Biochemist: The target is a phage tail-collar fibre protein from Salibacterium: MAVKKAVTITRRTKSAEASAGVDTLTAIAQVGWGDGGHDSSTGDVNDPDPDGTQAAGEFLVKDIENVTVNGTNAVIEVVLSADEGNGRNISSVALYDEDADPVVFVNFSPKGKDSDTIIEIDLTEEH

The starting nanobody, numbered sequentially along its chain, is: QVQLQESGGGLVQAGGSLRLSCKASGITGLILEMTWYRQAPGKERELVALIVLGFLADTVDSVKGRFTISRDNVQNTVYLEMNNLKPEDTAVYYCNAWGLLTLEEYWGQGTQVTVSS

Structural biologist: Every structure and binding outcome here is a computational prediction, and none comes from an assay.

Biochemist: What does G29S/L30G do in the nanobody's CDR1?

Structural biologist: It ranks about level with the start, which remains the baseline. Position 29 only grazes the target either way. Glycine gives up L30's packing against target I28, I76, L123 and E125, and backbone hydrogen bonds to target T124 and D122 disappear. The contacts don't explain why that costs so little.

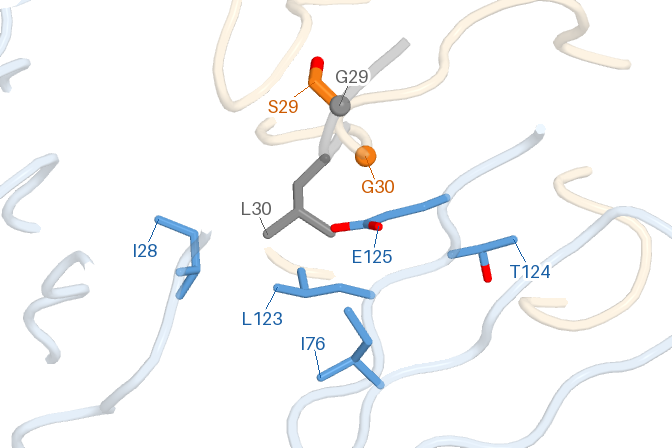
G29S/L30G beside target I28, I76, L123 and E125, with old side chains gray, new ones orange and target residues blue. In every panel, a dashed line is a polar contact in that particular model; only those that persist from model to model count as bonds in the text.

Biochemist: And L32I/L53N, in CDR1 and CDR2?

Structural biologist: It is a far poorer predicted binder, with no reliable pose. In the baseline, L32 rests against target K5 and V104, and L53 against V93, V106 and I121. Polar asparagine probably suits that greasy patch badly, though isoleucine's different branching could also matter.

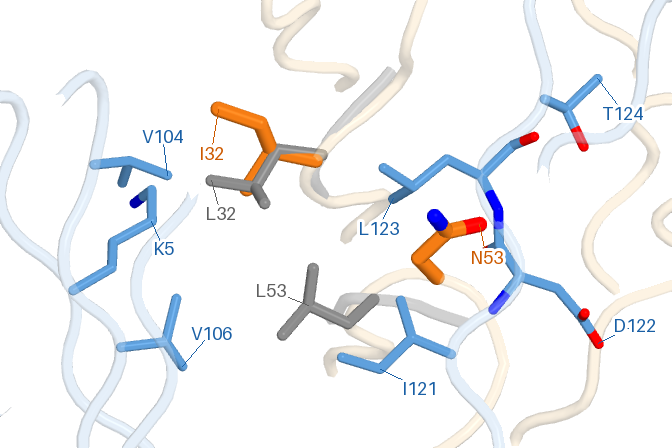
L32I/L53N laid onto the earlier pose, near target K5, V104, V106 and I121.

Biochemist: How about G29R in CDR1 with F55V in CDR2?

Structural biologist: The pair ranks lower. Arginine, like glycine, hardly engages the target. F55 spans target K111, I119 and I121, whereas valine reaches only I121. I suspect the lost aromatic surface, although the swaps aren't separated.

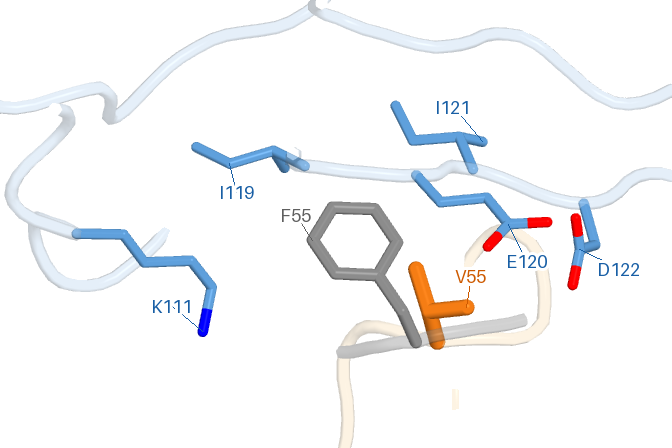
F55V with target K111, I119 and I121.

Biochemist: What comes of G54S/D58E, both in CDR2?

Structural biologist: The modelled interaction gets stronger, and this becomes the baseline. Glycine scarcely meets target D122, while serine lies against it and hydrogen-bonds to the backbone of E120 and D122. E58 keeps aspartate's packing on target M1 and A2, here without the hydrogen bond to A2. Serine's small hydroxyl, suited to an exposed strand edge, is the likelier contributor.

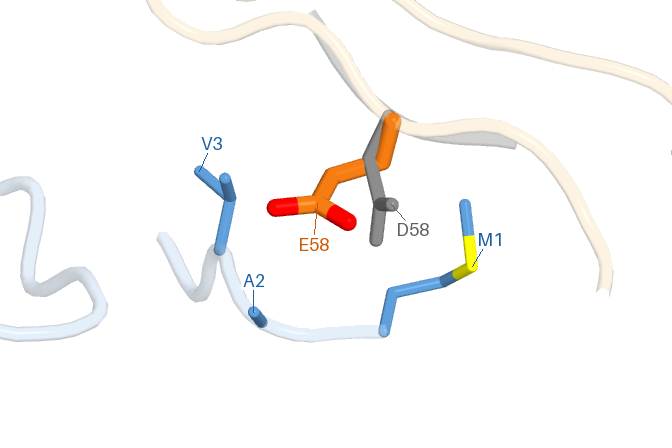
D58E beside target M1, A2 and V3.

Biochemist: Back in CDR1, what about I27L/G29D?

Structural biologist: It ranks higher, so both swaps are carried forward. Position 27 stays peripheral, but D29 makes a backbone-to-backbone hydrogen bond with target E126 that glycine lacked, and binder I31 regains its own with T124. Since these bonds use the main chain, any benefit may come from loop shape more than charge.

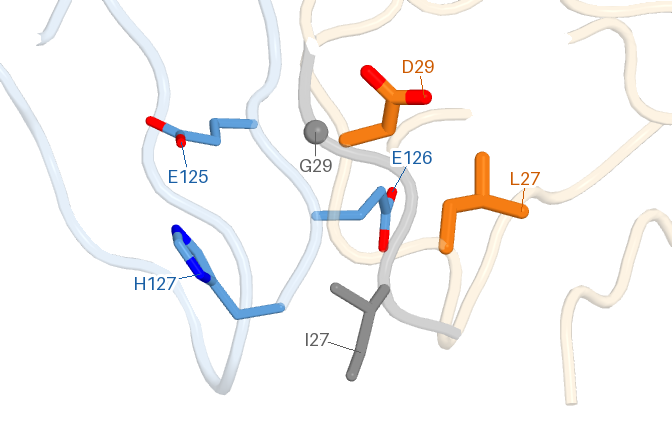
I27L/G29D next to target E125, E126 and H127.

Biochemist: Then V52L in CDR2 with G99N in CDR3?

Structural biologist: That is predicted to impair binding. Valine contacts target V3, while leucine shifts to K5 and V106. Position 99 has no consistent contact either way, and binder I31 loses its bond to T124. Replacing glycine might strain CDR3, but the contacts don't identify the cause.

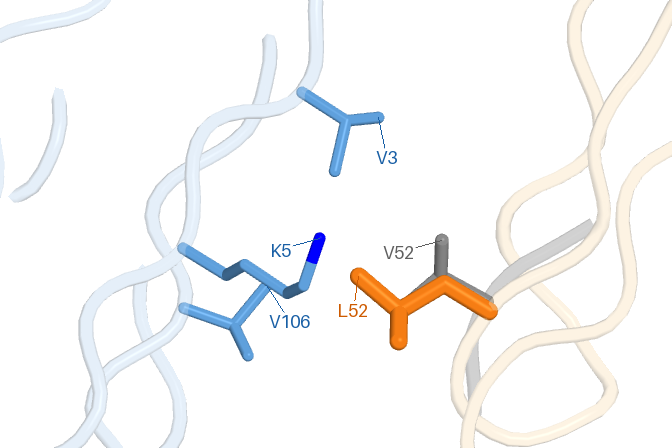
V52L among target V3, K5 and V106.

Biochemist: What happens with two charges, L30K in CDR1 and L103D in CDR3?

Structural biologist: The modelled interaction gets weaker. K30 forms a salt bridge with target E125 and touches I28, but leaves L123. D103 trades packing on target V7 for a salt bridge with R12. Meanwhile, binder T28, D29 and I31 lose their backbone bonds to target E126 and T124. The new ion pairs apparently don't repay those losses.

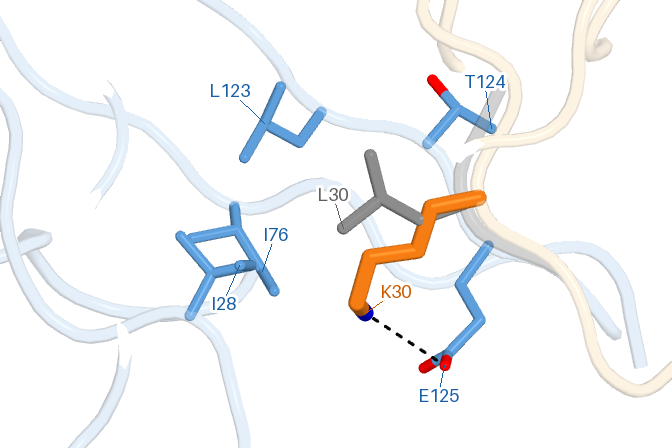
L30K with target I28, L123 and E125.

Biochemist: And L32E/L103I, in the same two loops?

Structural biologist: This is a poorer predicted binder. Glutamate leaves target V104 for a salt bridge with K5, and isoleucine keeps V7 while adding R11. Binder W98, however, loses hold of target K5 and V7. A charge at 32 may disturb that neighboring hydrophobic packing.

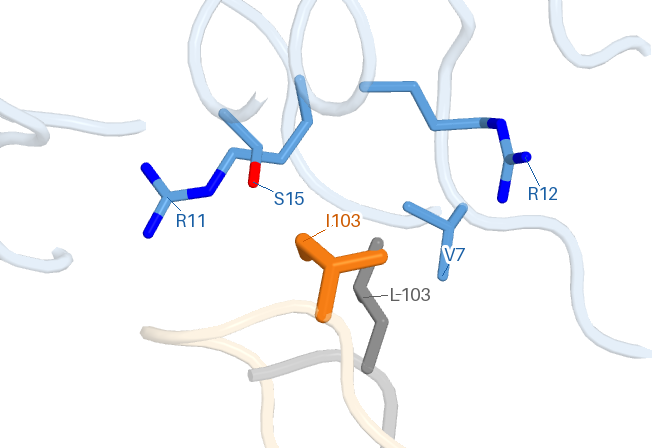
L103I near target V7, R11, R12 and S15.

Biochemist: What about L53V/E58M/L101Y, across CDR2 and CDR3?

Structural biologist: It ranks far lower, and the complex can't be modelled with confidence. In the baseline, L53 contacts target V93, V106 and L123, E58 hydrogen-bonds to A2's backbone, and L101 leans on E125. Valine has less reach, methionine lacks the carboxylate, and tyrosine is bulkier. Any of them could be responsible.

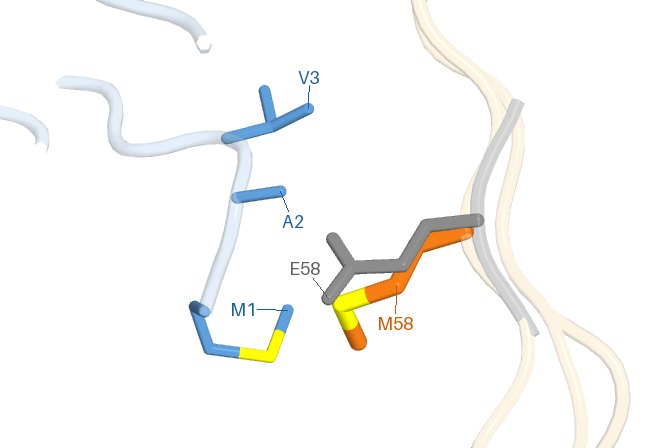
E58M laid onto the earlier pose, beside target M1, A2 and V3.

Biochemist: In those loops again, how does V52L/A57T/L101K fare?

Structural biologist: It is predicted to strengthen binding and becomes the baseline. Leucine extends valine's contact with target V3 to K5 and V106. T57 just brushes V3, where alanine had no stable contact. K101 turns simple packing on target E125 into a salt bridge, an appealing explanation, though not isolated. V52L also appeared in a lower-ranked trial, so its partners evidently matter.

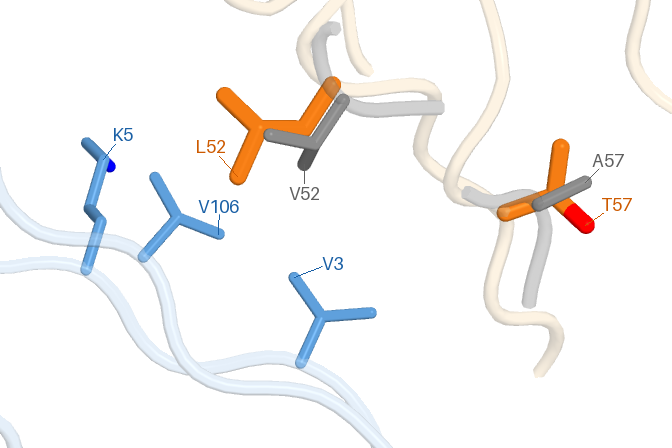
V52L/A57T with target V3, K5 and V106.

Biochemist: Within CDR3, what does L100G/L103M do?

Structural biologist: Predicted binding is essentially unchanged, so the baseline stays. Glycine gives up L100's contacts with target I28 and V103, while methionine keeps V7 and adds V104. Either the changes offset each other or L100 contributes little.

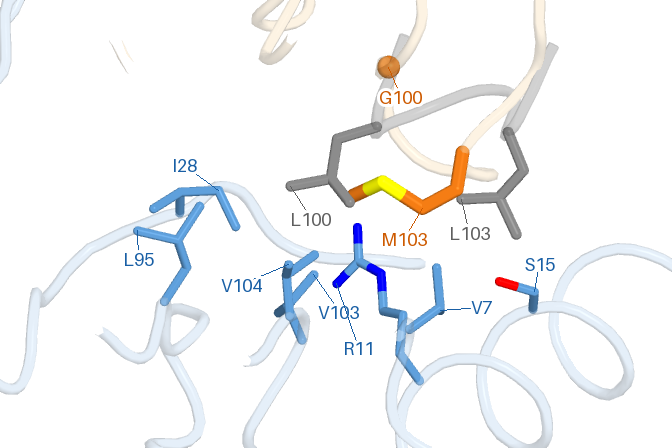
L100G/L103M near target V7, I28, V103 and V104.

Biochemist: And L32D in CDR1 with S54K in CDR2?

Structural biologist: The modelled interaction gets much weaker, leaving no trustworthy pose. L32 now sits against target L95 and L123, where burying aspartate should be costly. Lysine might seem a match for target D122, but it is long and lacks the hydroxyl that S54 offers that residue's backbone. Both swaps are suspect.

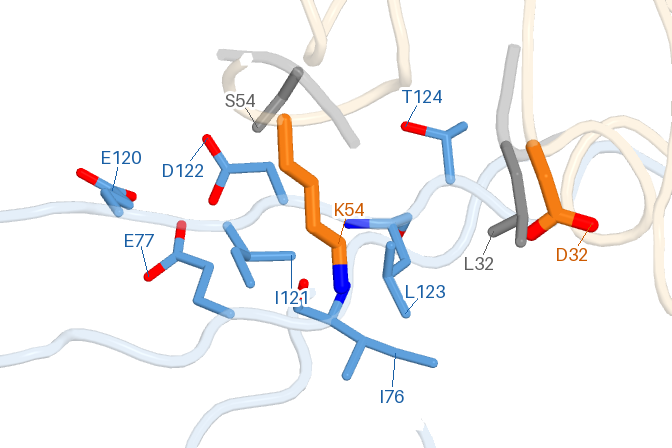
L32D/S54K laid onto the earlier pose, near target I121, D122 and L123.

Biochemist: What about D29G/L52V/W98F, one swap in each CDR?

Structural biologist: It ranks about the same and isn't adopted. Glycine keeps aspartate's backbone bond to target E126. Valine holds V3 and V106 but drops K5, and phenylalanine retains V7 from tryptophan's contacts with K5 and V7. So neither D29 nor L52 looks essential here.

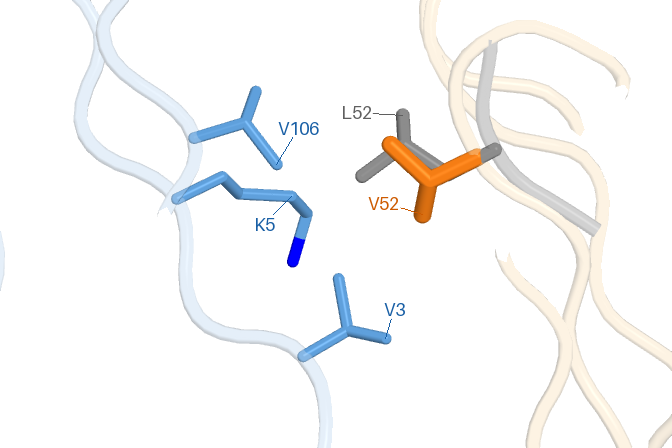
L52V beside target V3, K5 and V106.

Biochemist: And L30F in CDR1 with W98Y in CDR3?

Structural biologist: Predicted binding hardly moves, and the baseline stands. Phenylalanine adds target I28 and I76 to leucine's L123, T124 and E125, while tyrosine covers K5 and V7 as tryptophan does. Binder L100 loses target I28, so packing may simply be redistributed.

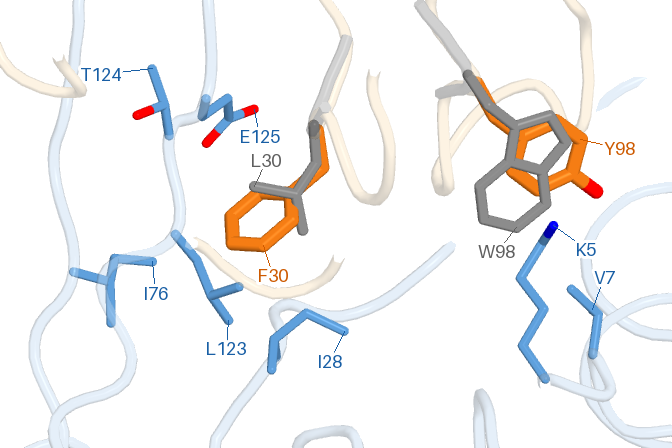
L30F/W98Y with target K5, V7, I28, I76 and L123.

Biochemist: How does L56F in CDR2 with L103P in CDR3 turn out?

Structural biologist: It is a comparable predicted binder, so we keep the baseline. Phenylalanine preserves leucine's contacts with target V3 and F108 and adds A2 and S109. Proline lets go of target V7. Position 56 seems to have room for a ring, and 103's contact may be dispensable.

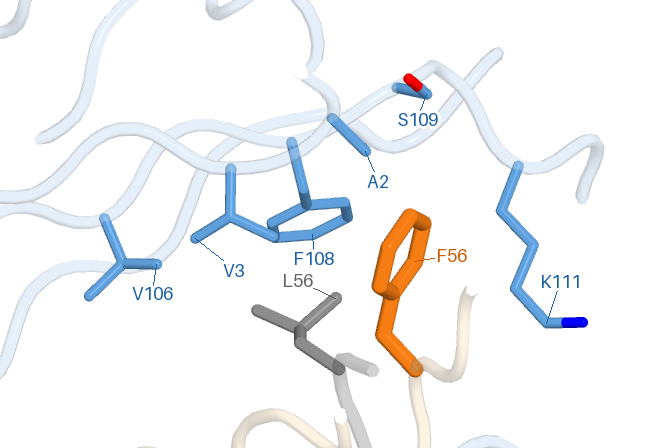
L56F among target A2, V3, F108 and S109.

Biochemist: What about D29S in CDR1 with K101L in CDR3?

Structural biologist: That is predicted to weaken binding greatly. Leucine loses the salt bridge to target E125 and merely grazes L25. Serine loses the backbone bond to target E126, and binder G26 and L27 lose theirs too. Because glycine was tolerated at 29, I lean toward the missing lysine as the cause, though serine could contribute.

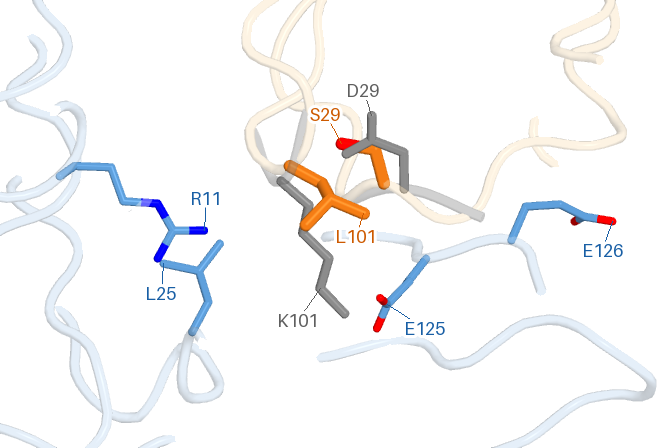
D29S/K101L near target L25, E125 and E126.

Biochemist: And L27V/D29N in CDR1 with W98F in CDR3?

Structural biologist: The ranking holds about steady, as does the baseline. Valine loses L27's hydrogen bond to target E126, but asparagine keeps aspartate's, again suggesting that 29 needs no charge. Phenylalanine matches tryptophan's contacts with target K5 and V7.

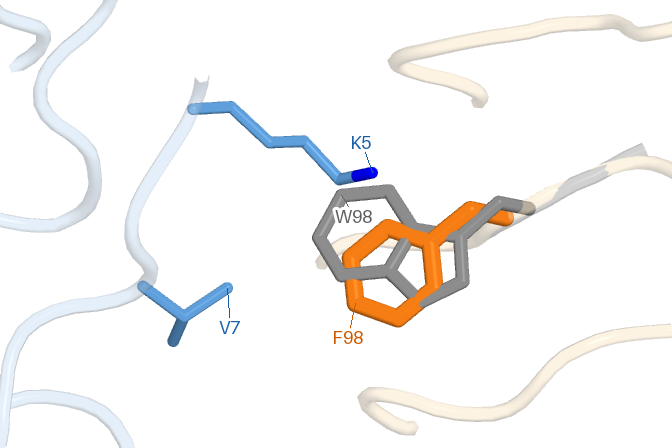
W98F against target K5 and V7.

Biochemist: What does L56G in CDR2 with W98L in CDR3 do?

Structural biologist: It ranks much lower, with no dependable pose. Glycine removes the side chain that meets target V3 and F108, and leucine replaces the flat ring lying on K5 and V7. Both positions tolerated phenylalanine, so lost hydrophobic bulk or shape is plausible, but I can't divide the blame.

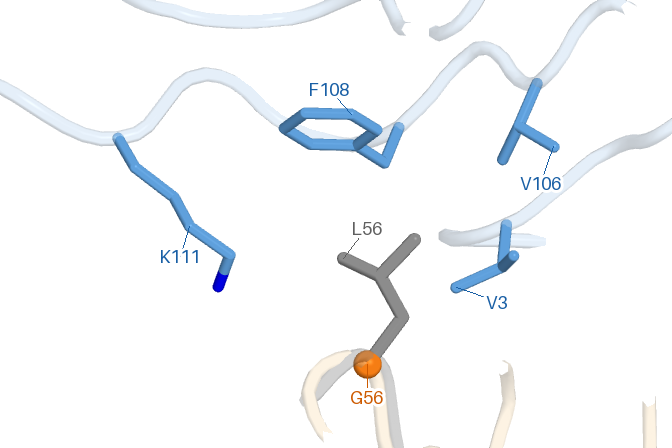
L56G laid onto the earlier pose, near target V3, V106 and F108.

Biochemist: Which design is best overall?

Structural biologist: The one carrying I27L/G29D/V52L/G54S/A57T/D58E/L101K, a far better predicted binder than the start, with a confidently modelled interface: QVQLQESGGGLVQAGGSLRLSCKASGLTDLILEMTWYRQAPGKERELVALILLSFLTETVDSVKGRFTISRDNVQNTVYLEMNNLKPEDTAVYYCNAWGLKTLEEYWGQGTQVTVSS

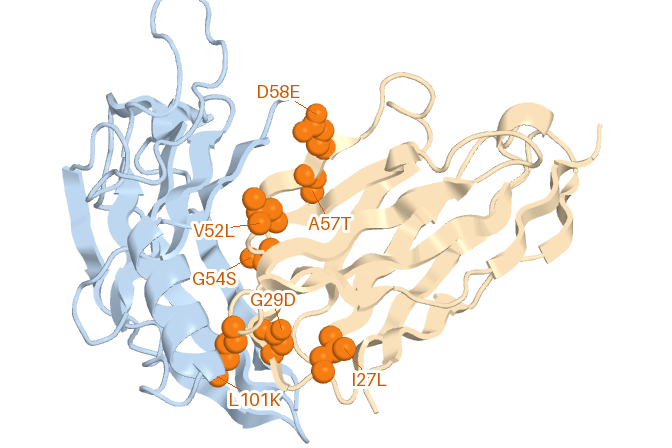
The whole final complex, with the target pale blue, the binder pale orange and side chains that differ from the start as orange spheres.

Biochemist: So what does this target want from a binder?

Structural biologist: The predictions favor hydrophobic packing bordered by hydrogen bonds along the target's C-terminal strand. On the binder, that means leucine at 32 against target L95 and L123, leucine at 53 against V93, V106 and I121, and phenylalanine at 55 over F108, K111, I119 and I121. Leucine or phenylalanine suits 56, against target V3 and F108, and an aromatic ring suits 98, over K5 and V7.

For polar contacts, they favor a CDR1 backbone paired with target T124 and E126, serine at 54 beside D122, an acidic residue at 58 near A2's backbone, and lysine at 101 opposite E125. Binder E33 pairs with target K5 but was never varied. Positions 27, 29, 30, 52, 100 and 103 look more forgiving.

The predictions argue against charge at 32, polar or shorter side chains at 53, shrinking 55 or 56, and salt bridges gained at the expense of packing or backbone pairing. Because the swaps came in groups, each of these preferences remains an inference.